The target is the ABM domain-containing protein from Gammaproteobacteria bacterium.

Target sequence: MPEEDNLVAHFCTYKRWQLRDRDNLEALRKLVAEEIVPRYAILPGCQKLSLELIDESDAVLTIQVWDDRTTWETVLQSEAYARWFREYQPILELWDELAIFVDEWTADALGIDPPGQSD

Starting binder sequence: SREKVREIIERIAEGLREGGVDSKEFKEAMREIRDIVLDSDDEEFKQETLNEAIDKIKVLNLSESELRTVAYKLSLIHKEDFKAVLSALRQ

Folding the sequences together gives this model.
Amino acid sequence: MPEEDNLVAHFCTYKRWQLRDRDNLEALRKLVAEEIVPRYAILPGCQKLSLELIDESDAVLTIQVWDDRTTWETVLQSEAYARWFREYQPILELWDELAIFVDEWTADALGIDPPGQSD
Amino acid sequence: SREKVREIIERIAEGLREGGVDSKEFKEAMREIRDIVLDSDDEEFKQETLNEAIDKIKVLNLSESELRTVAYKLSLIHKEDFKAVLSALRQ
């Protein structure tokens, strides 16, 4: 029987942010590394959180990699997440002083195998 | 306290009209309503609070940037998808 999910490798969430000031990048990077990444690391199924500077701009991209969309949705609905999120509120306030939300989207990351390579 | 929630929502709208998403009044009122919703176990109350805020805000002539910021902050209040909140604000 064919595997139902062999096309999807993992699930990603993306948020784009505008720095309030160009000089905020280092503070933002430090906040991500020291406070945000460790907190997301304890959420079940969250594989990675990263920060990317968008070329020649004052904009950054935050990326979360999750095992799959169902895991992400299930975690967000859980009581454990509600408690986690309450404790996360001071970090959101610090973030808000550094950057402005622009946009967000999600995507399923597809497995990419060369044609005819594997069976 | 529905009356308290309604008063906070009015302050959100006033803050947006007077100073946009960076105004002190908007930020303080958003924090207050977030705290009320996060402290509640009543899912119906949370949803009604979100819907009332959307209804009050959507009649303001906010810029696209302001709409995105407000939709994001509202989606953090209750378990709603950012795109769903943004869509509701645009109607």
């Amino acid at each position: 029987m064919p595997e139902e999910d062999n096309l999807v490798a993992h699930f990603c969430t993306y948020k784009r942010w505008q720095l309030r000031d160009r000089d905020n990048l280092e503070a933002l990077r430090k906040l991500v590394a020291e406070e945000i990444v460790p907190r997301y690391a304890i959420l079940p199924g969250c594989q990675k959180l990263s920060l990317e500077l968008i070329d020649e701009s004052d904009a950054v991209l935050t990326i979360q990699v999750w095992d799959d969309r169902t895991t992400w949705e299930t975690v967000l609905q859980s009581e454990a997440y509600a408690r986690w999120f309450r404790e996360y509120q001071p970090i959101l306030e610090l973030w808000d002083e550094l950057a402005i939300f622009v946009d967000e989207w999600t995507a399923d990351a597809l497995g990419i195998d060369p044609p005819g390579q594997s069976d | 306290s529905r009356e308290k929630v309604r008063e906070i929502i009015e302050r959100i709208a006033e803050g947006l009209r007077e100073g946009g998403v960076d105004s002190k009044e908007f930020k303080e009122a958003m924090r207050e309503i977030r705290d009320i919703v996060l402290d509640s176990d009543d899912e119906e109350f949370k949803q009604e609070t979100l819907n009332e805020a959307i209804d009050k805000i959507k009649v303001l002539n906010l810029s696209e940037s302001e709409l995105r910021t407000v939709a994001y902050k509202l989606s953090l209040i209750h378990k709603e998808d950012f795109k769903a909140v943004l869509s509701a604000l645009r109607q």

Every structure and every effect on binding described here is computed; none of it has been measured in an experiment.

Q: In the first round the parent, meaning the best design so far, is the starting binder itself. Two substitutions go into its helix 4: arginine 68 to phenylalanine and tyrosine 72 to glutamate. In the parent, Arg68 forms a salt bridge with target Asp103, while Tyr72 packs against target Lys15, Trp17 and Phe101. What should happen to predicted binding?

A: It becomes much weaker, and the model no longer settles on a dependable way for the two proteins to dock, so no new contacts can be read. A likely reason is that phenylalanine gives up the charge that pairs with Asp103 and glutamate gives up the aromatic ring. The round cannot say which loss matters more. The parent stays as it was.

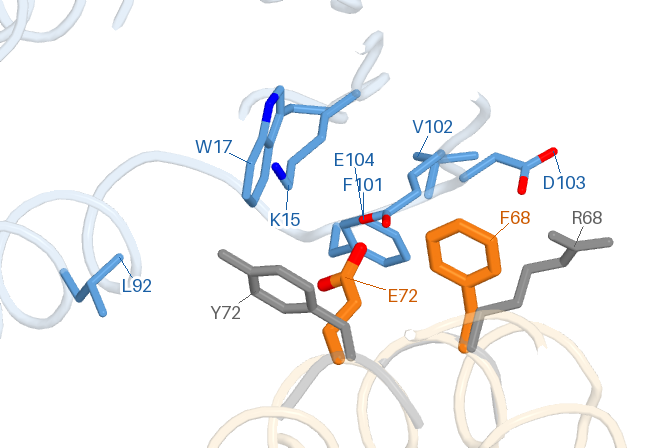
Arginine 68 to phenylalanine and tyrosine 72 to glutamate, laid onto the parent's pose, with old side chains in gray, new ones in orange and target residues, including Lys15, Trp17, Phe101 and Asp103, in blue. Each close-up shows one of several predicted models, with close polar atoms joined by dashes; the text counts only contacts that most of the models share.

Q: The next round makes two milder substitutions in the same parent: leucine 38 to methionine in helix 2, and tyrosine 72 to phenylalanine in helix 4. Leu38 reaches target Arg86 through a hydrogen bond from its own backbone, and Tyr72 still lies on Lys15, Trp17 and Phe101 of the target. Is such a gentle pair expected to help or hurt?

A: It is expected to hurt badly. Again the model gives no trustworthy docked arrangement. Both replacements resemble what they replace, and the parent's contacts assign no hydrogen bond to the tyrosine's hydroxyl, so the contacts do not explain so large a loss. The parent is kept.

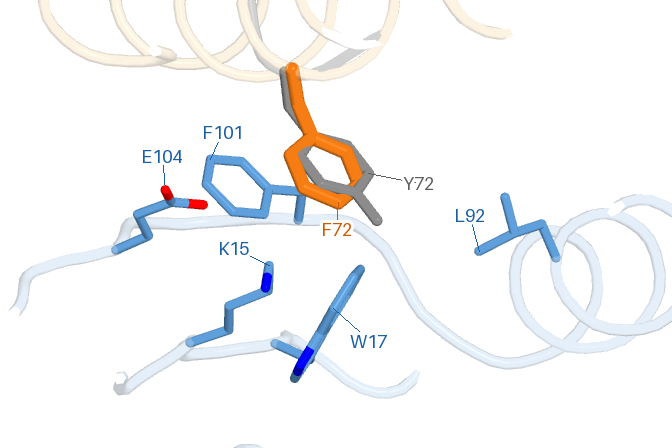
Tyrosine 72 to phenylalanine, laid onto the parent's pose near target residues Lys15, Trp17, Phe101 and Glu104.

Q: Now aspartate 22, in a loop, is changed to tryptophan, and arginine 68 to tyrosine. In the parent, Asp22 forms a salt bridge with target Arg20, and Arg68 forms one with target Asp103. Would two aromatic rings serve better than two charges?

A: The predicted effect is strongly negative, and no reliable placement of the binder emerges. Both substitutions remove a charge that faces its opposite on the target, which probably contributes, though their separate shares are unknown. The parent carries on unchanged.

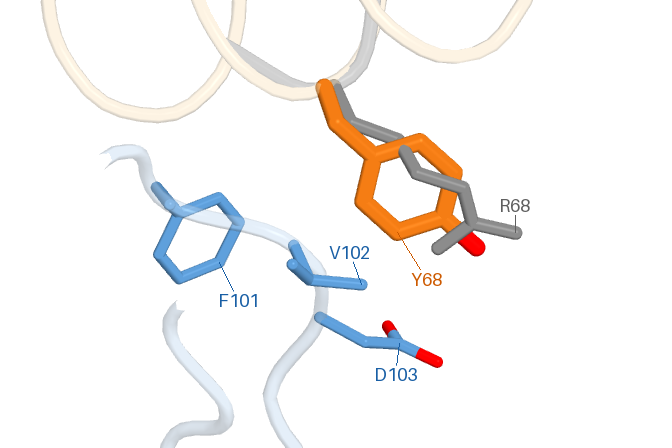
Arginine 68 to tyrosine, laid onto the parent's pose near target residues Phe101, Val102 and Asp103.

Q: This round pairs leucine 38 to phenylalanine with lysine 79 to arginine. Leu38 has only its backbone hydrogen bond to target Arg86 to show, and Lys79, in the loop after helix 4, makes only marginal contact with target Leu76 and Gln77. Which way does predicted binding move?

A: Predicted binding is stronger, and this design becomes the new parent. Phe38 now packs on target Ala82 and Phe85, and Arg79 rests against target Gln77. The larger aromatic side chain at 38 probably covers more of the target's nonpolar surface, but the two substitutions arrive together and the gain cannot be divided between them.

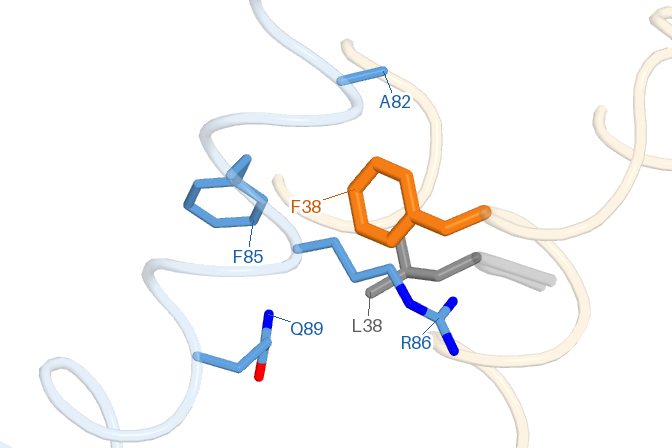
Leucine 38 to phenylalanine beside target residues Ala82, Phe85, Arg86 and Gln89.

Q: Starting from that new parent, three residues change: arginine 34 to lysine, aspartate 39 to proline, and arginine 79 to glutamate. Arg34 packs on target Phe85 and Gln89 and hydrogen-bonds to Gln89. Asp39 forms a salt bridge with target Arg86, and Arg79 packs on target Gln77. Is the trio computed to be favorable?

A: It is computed to be highly unfavorable, with no believable docked pose. Proline 39 is a natural suspect, because proline tends to disrupt a helix and this one also removes the negative charge that faces Arg86. The other two changes cannot be cleared or blamed here. The parent remains.

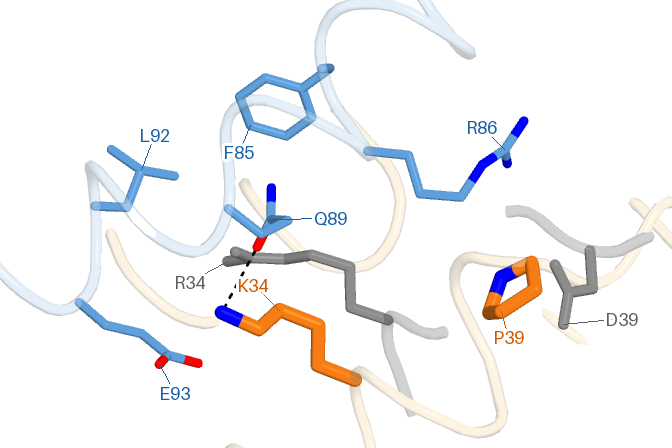
Arginine 34 to lysine and aspartate 39 to proline near target residues Phe85, Arg86, Gln89 and Glu93.

Q: The same parent now receives arginine 34 to lysine, phenylalanine 38 to histidine and arginine 79 to lysine. Before the change, Arg34 holds target Gln89 and packs on Phe85, Phe38 packs on target Ala82 and Phe85, and Arg79 packs on target Gln77. How does the combination fare?

A: Predicted binding is weaker, though a pose survives. Lys34 only grazes Gln89, and Lys79 is just within reach of target Leu76, Gln77 and Tyr81. His38 packs on target Arg86 and hydrogen-bonds to it through its backbone, but no longer covers Ala82 and Phe85. Histidine is more polar than phenylalanine, which may suit that nonpolar patch less well. The parent stays.

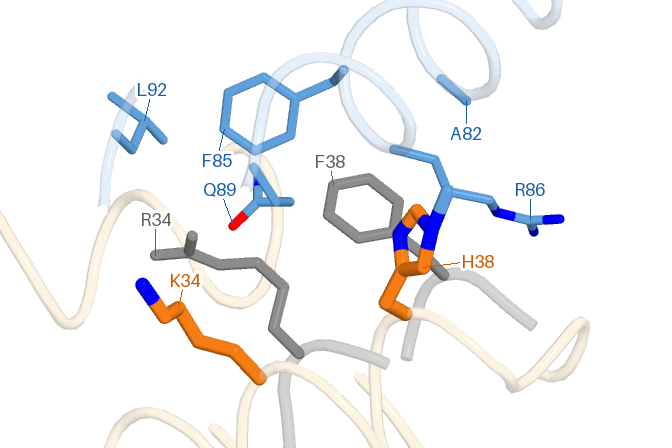
Phenylalanine 38 to histidine and arginine 34 to lysine near target residues Ala82, Phe85, Arg86 and Gln89.

Q: Another round works on the same stretch of helix 2: arginine 34 to glutamine and phenylalanine 38 to tryptophan. The parent's Arg34 contacts target Phe85 and Gln89, and its Phe38 contacts target Ala82 and Phe85. Does a still larger ring at 38, beside an uncharged residue at 34, help?

A: No, the pair is expected to hurt severely, and the docking becomes too uncertain to describe. Tryptophan is bulkier than phenylalanine and may simply be too large for this spot, but the loss of charge at 34 comes with it, so the cause stays open. The parent is retained.

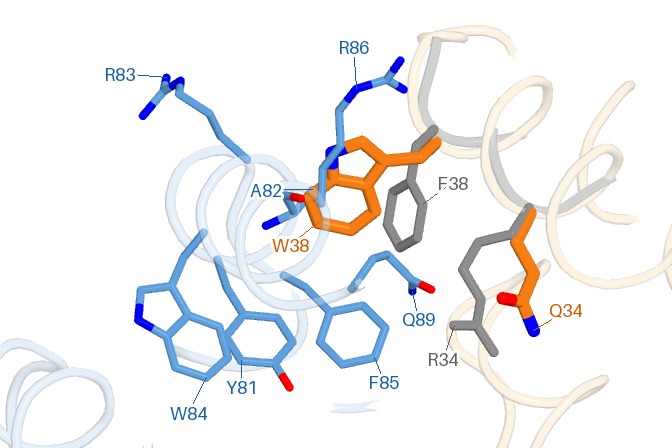
Phenylalanine 38 to tryptophan and arginine 34 to glutamine, laid onto the parent's pose near target residues Ala82, Phe85, Arg86 and Gln89.

Q: Three substitutions follow: aspartate 39 to lysine, lysine 73 to tyrosine and arginine 79 to tryptophan. In the parent, Asp39 pairs with target Arg86, Lys73 in helix 4 pairs with target Asp96, and Arg79 packs on target Gln77. What is the predicted effect?

A: It is negative, and by a wide margin, with no clear pose to inspect. Lysine 39 would set a positive charge facing the positive Arg86, where the parent has an attraction, and that is a plausible part of the damage. Nothing here separates it from the other two changes. The parent holds its place.

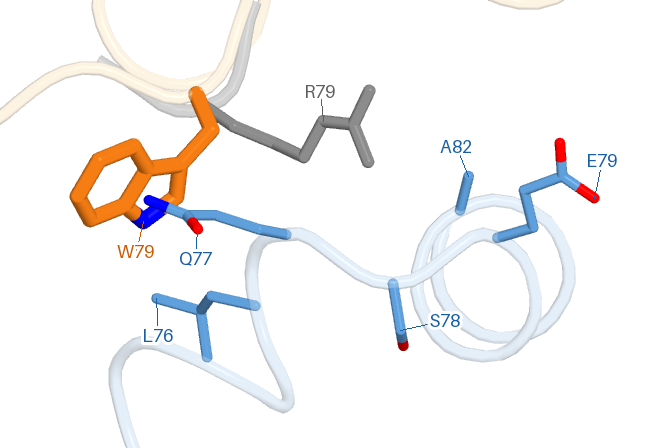
Arginine 79 to tryptophan near target residues Leu76, Gln77, Ser78 and Ala82.

Q: Next come lysine 27 to glutamate, arginine 34 to histidine and phenylalanine 38 to aspartate, all in helix 2. Lys27 forms a salt bridge with target Asp96 but also sits near target Arg20, a like charge. Arg34 engages target Phe85 and Gln89, and Phe38 packs on target Ala82 and Phe85. Is predicted binding stronger or weaker?

A: Much weaker, and the model cannot place the binder with any assurance. Aspartate 38 would put a negative charge where a nonpolar ring had covered Ala82 and Phe85, a poor match that may account for some of the loss. With three changes at once, no single one can be held responsible. The parent does not change.

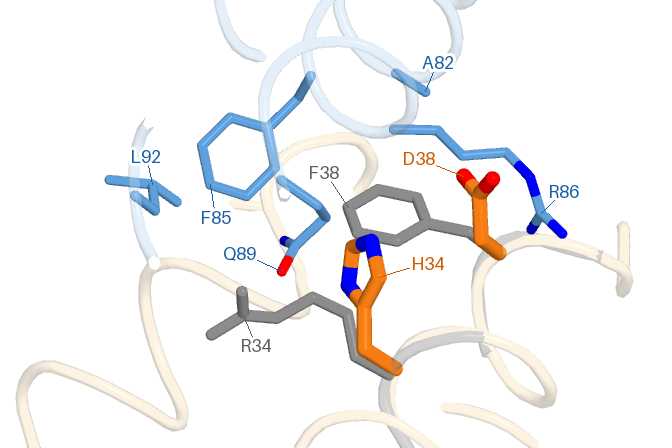
Phenylalanine 38 to aspartate and arginine 34 to histidine, laid onto the parent's pose near target residues Ala82, Phe85, Arg86 and Gln89.

Q: This round alters two positive residues: arginine 31 to proline and lysine 73 to glutamate. Arg31, in helix 2, forms a salt bridge with target Glu93, and Lys73 forms one with target Asp96. Should the swap help or hurt?

A: It is computed to be very unfavorable, and the complex loses its defined pose. Both substitutions take away a positive charge that faces a negative one, and glutamate 73 would even set like against like at Asp96, so lost attraction is a reasonable inference. The parent goes forward untouched.

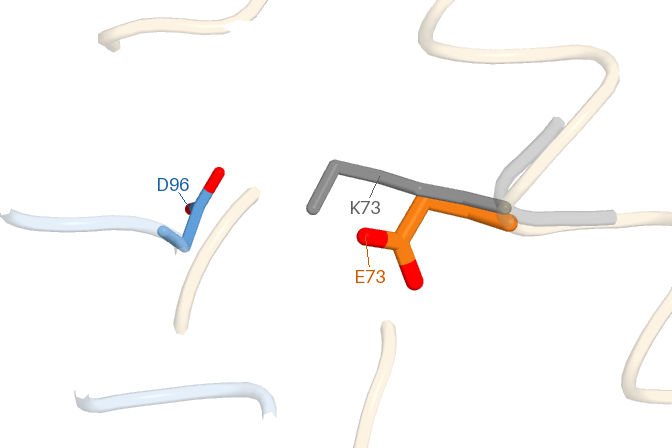
Lysine 73 to glutamate, laid onto the parent's pose near target residue Asp96.

Q: Isoleucine 77 becomes leucine and phenylalanine 82 becomes tyrosine. Ile77, in helix 4, has no steady contact with the target. Phe82, in helix 5, packs on target Phe101 and Glu104. What might a leucine and one added hydroxyl do?

A: The predicted effect is positive, and the pair is carried into a new parent. Tyr82 keeps the packing on Phe101 and Glu104 and adds a hydrogen bond to target Asp103, which fits a ring that has gained a polar group. Leu77 still touches nothing steadily. Elsewhere, binder Arg68 now packs on Phe101, and binder Glu80 packs on target Leu76 and hydrogen-bonds to target Tyr81, while Arg34 loses its packing on Gln89. The gain belongs to the pair.

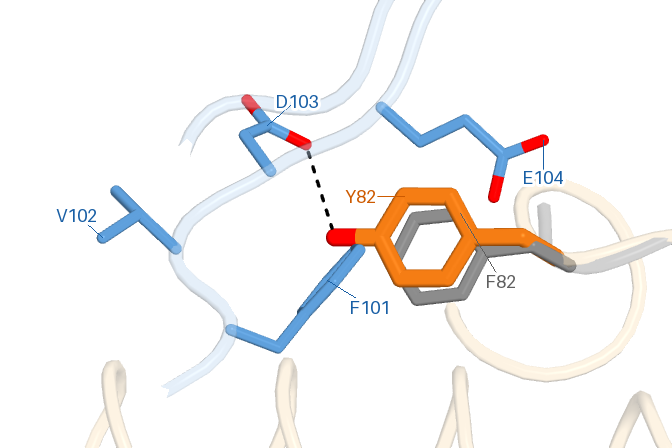
Phenylalanine 82 to tyrosine near target residues Phe101, Val102, Asp103 and Glu104.

Q: On this parent, arginine 6 changes to lysine and tyrosine 72 to histidine. Arg6, in helix 1, has no steady target contact, while Tyr72 packs on target Lys15, Trp17 and Phe101. Can histidine stand in for tyrosine?

A: Here predicted binding is weaker. Yet His72 keeps all three packing partners and gains a hydrogen bond to target Glu104, so its own contacts do not explain the drop. Binder Arg79 regains packing on Gln77, while binder Glu80 loses its contacts with Leu76 and Tyr81. The parent is kept.

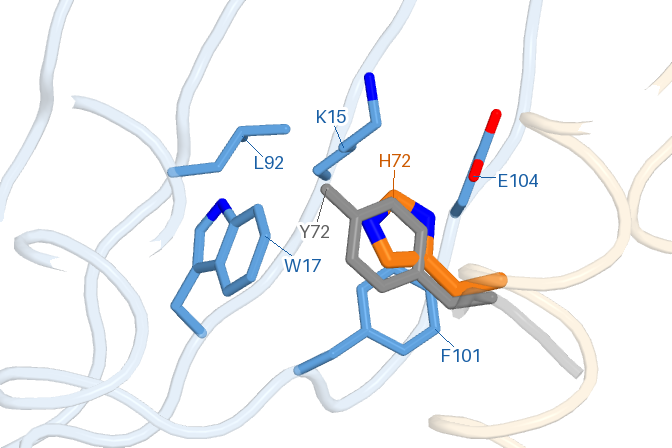
Tyrosine 72 to histidine, tested alongside arginine 6 to lysine, near target residues Lys15, Trp17, Phe101 and Glu104.

Q: Tyrosine 72 to histidine returns, this time with arginine 34 to lysine. The parent's Arg34 hydrogen-bonds to target Gln89, and Tyr72 packs as before on Lys15, Trp17 and Phe101. Does the new partner change the answer?

A: The pair is still expected to hurt. Lys34 keeps the hydrogen bond to Gln89, but His72 now packs only on Lys15 and Phe101. Losing the contact with Trp17 could matter, though histidine also fared poorly in the previous round with that contact intact. As before, Arg79 gains packing on Gln77 and Glu80 loses its two partners. The parent remains in place.

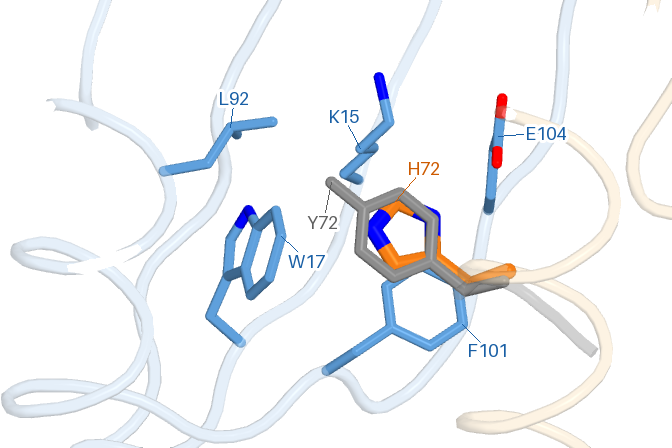
Tyrosine 72 to histidine, tested alongside arginine 34 to lysine, near target residues Lys15, Trp17, Phe101 and Glu104.

Q: Three substitutions are made together: glutamate 10 to glycine in helix 1, and arginine 68 to lysine and histidine 78 to phenylalanine in helix 4. Only Arg68 has a steady target contact, packing on Phe101. What does the model make of them?

A: They are computed to be favorable, and all three enter the new parent. Lys68 still packs on Phe101, and it keeps the positive charge that phenylalanine and tyrosine lacked at this position, which may be why it is tolerated. Residues 10 and 78 still have no steady contact. Arg34 again packs on Gln89 and binder Leu76 reaches target Leu92, but Glu80's contacts and Tyr82's hydrogen bond to Asp103 disappear. The contacts do not show which change brings the gain.

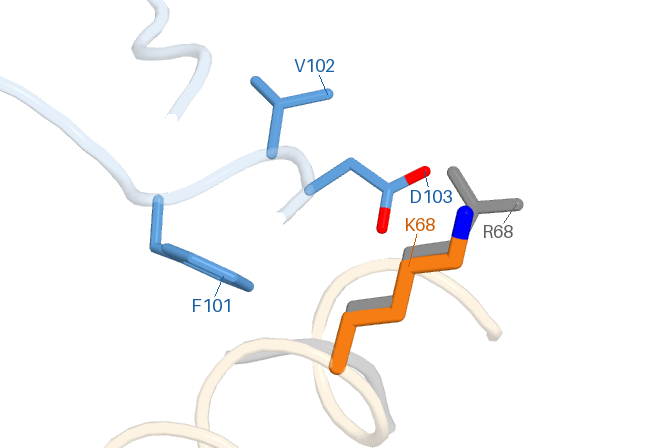
Arginine 68 to lysine near target residues Phe101, Val102 and Asp103.

Q: Arginine 34 to lysine and tyrosine 72 to histidine are tried again, now on a parent that carries Gly10, Lys68 and Phe78. Arg34 packs on target Gln89 and forms a salt bridge with target Glu93. Tyr72 packs on Lys15, Trp17 and Phe101. Does the earlier verdict stand?

A: It reverses: predicted binding is stronger, and the pair joins the parent. Lys34 packs on Gln89 and hydrogen-bonds to it, though its salt bridge to Glu93 is gone. His72 packs on all three partners and hydrogen-bonds to Lys15, a mix that suits a ring both aromatic and polar. Leu76 loses its contact with Leu92. The same two substitutions give opposite results on different parents, and the contacts do not fully explain why.

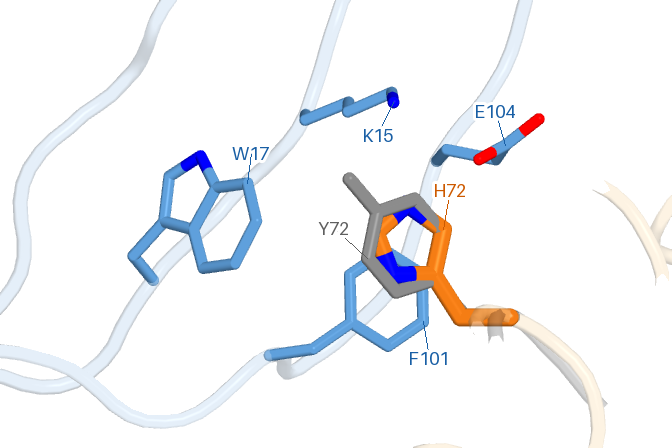
Tyrosine 72 to histidine near target residues Lys15, Trp17, Phe101 and Glu104.

Q: Phenylalanine 26 becomes tyrosine, aspartate 55 becomes asparagine and leucine 76 becomes glutamate. Residues 26 and 55 have no steady target contact. Leu76, in helix 4, packs on target Phe85. Is the set favorable?

A: It is expected to hurt a great deal. Glu76 still packs on Phe85, but other contacts slip: Lys34 loses its hydrogen bond to Gln89, Phe38 its packing on Gln89, and His72 exchanges its hydrogen bond to Lys15 for one to Glu104. Those losses may contribute, but they cannot be traced to one substitution. The parent stands.

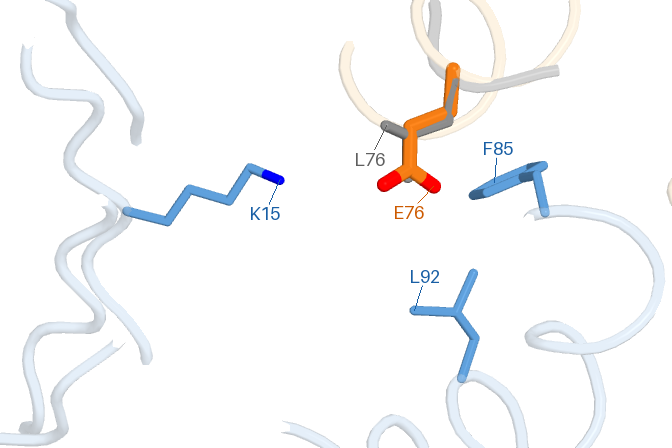
Leucine 76 to glutamate, tested with changes at 26 and 55, near target residues Lys15, Phe85 and Leu92.

Q: Leucine 76 to glutamate appears again, now with threonine 49 to isoleucine and glutamine 91 to serine. Neither Thr49 nor Gln91 steadily touches the target, and Leu76 packs on Phe85. Does glutamate fare the same in this company?

A: Predicted binding is about the same as the parent's. Glu76 packs on Phe85 and forms a salt bridge with target Lys15, an attraction of opposite charges that may offset the loss of a nonpolar side chain. His72 again trades Lys15 for Glu104. Glutamate 76 is therefore not ruinous in every setting, and the changes at 26 and 55 come under suspicion for the previous loss. With no gain, the parent is kept.

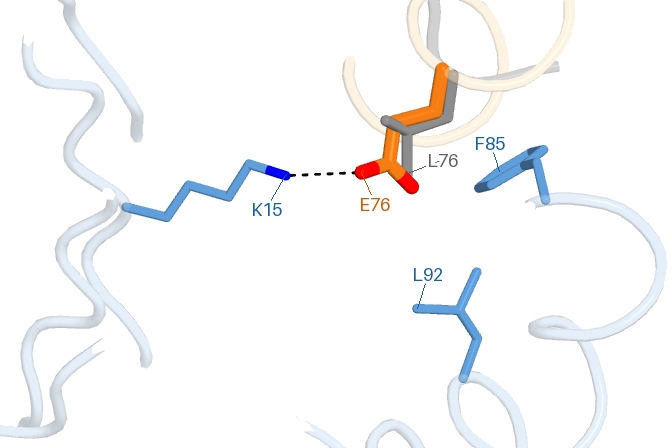
Leucine 76 to glutamate, tested with changes at 49 and 91, near target residues Lys15, Phe85 and Leu92.

Q: Valine 21 to threonine, asparagine 51 to aspartate and serine 87 to alanine fall in a loop, helix 3 and helix 5. None of the three original residues has a steady target contact. Do they shift predicted binding?

A: Hardly at all; the result is level with the parent. The new residues make no steady contact either, which fits the lack of effect. The parent is not replaced.

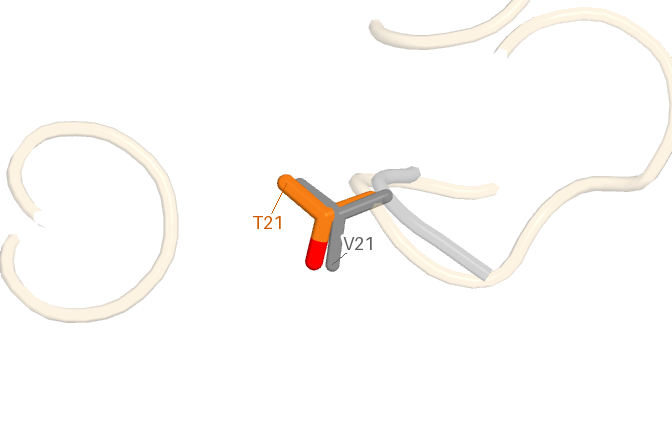
Valine 21 to threonine, with no target residue close enough to be drawn.

The overall best is therefore the design that took lysine 34 and histidine 72 on the second attempt. Its predicted binding is far stronger than the starting binder's, and it also carries Gly10, Phe38, Lys68, Leu77, Phe78, Arg79 and Tyr82.

Final binder sequence: SREKVREIIGRIAEGLREGGVDSKEFKEAMREIKDIVFDSDDEEFKQETLNEAIDKIKVLNLSESELKTVAHKLSLLFREDYKAVLSALRQ

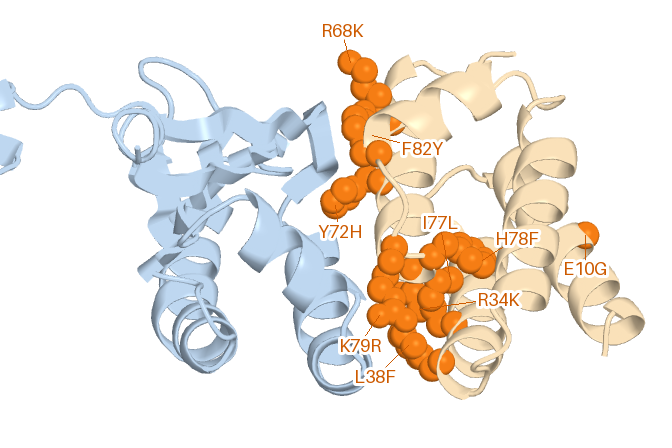
The whole final complex, with the target in pale blue, the binder in pale orange and the side chains that differ from the start as orange spheres.

Q: What does this target want from a binder?

A: The predictions favor matched charges around the rim: binder Asp22 and Asp39 facing target Arg20 and Arg86, and binder Arg31 and Lys73 facing target Glu93 and Asp96. Every round that removed one of these did much worse, always alongside other changes. At 38, phenylalanine is favored against Ala82, Phe85 and their neighbors; histidine, tryptophan and aspartate all appear in weaker combinations. At 34, a long side chain that can hold Gln89 suits the site, with lysine winning only on the later parent.

On the other side, position 72 favors an aromatic ring with polar character over Lys15, Trp17 and Phe101, though histidine's benefit depends on the rest of the binder. Position 68 favors a positive residue, and 82 a ring against Phe101 and Glu104. At 79, arginine is the better-supported choice; in the final model it hydrogen-bonds to the backbone of target Leu76, Gln77 and Ser78. Leucine 76 packs on Phe85, and glutamate there can be neutral. The predictions advise against reversing the paired charges, placing proline in helix 2, or putting a charge at 38, with the caution that none of these was tested alone.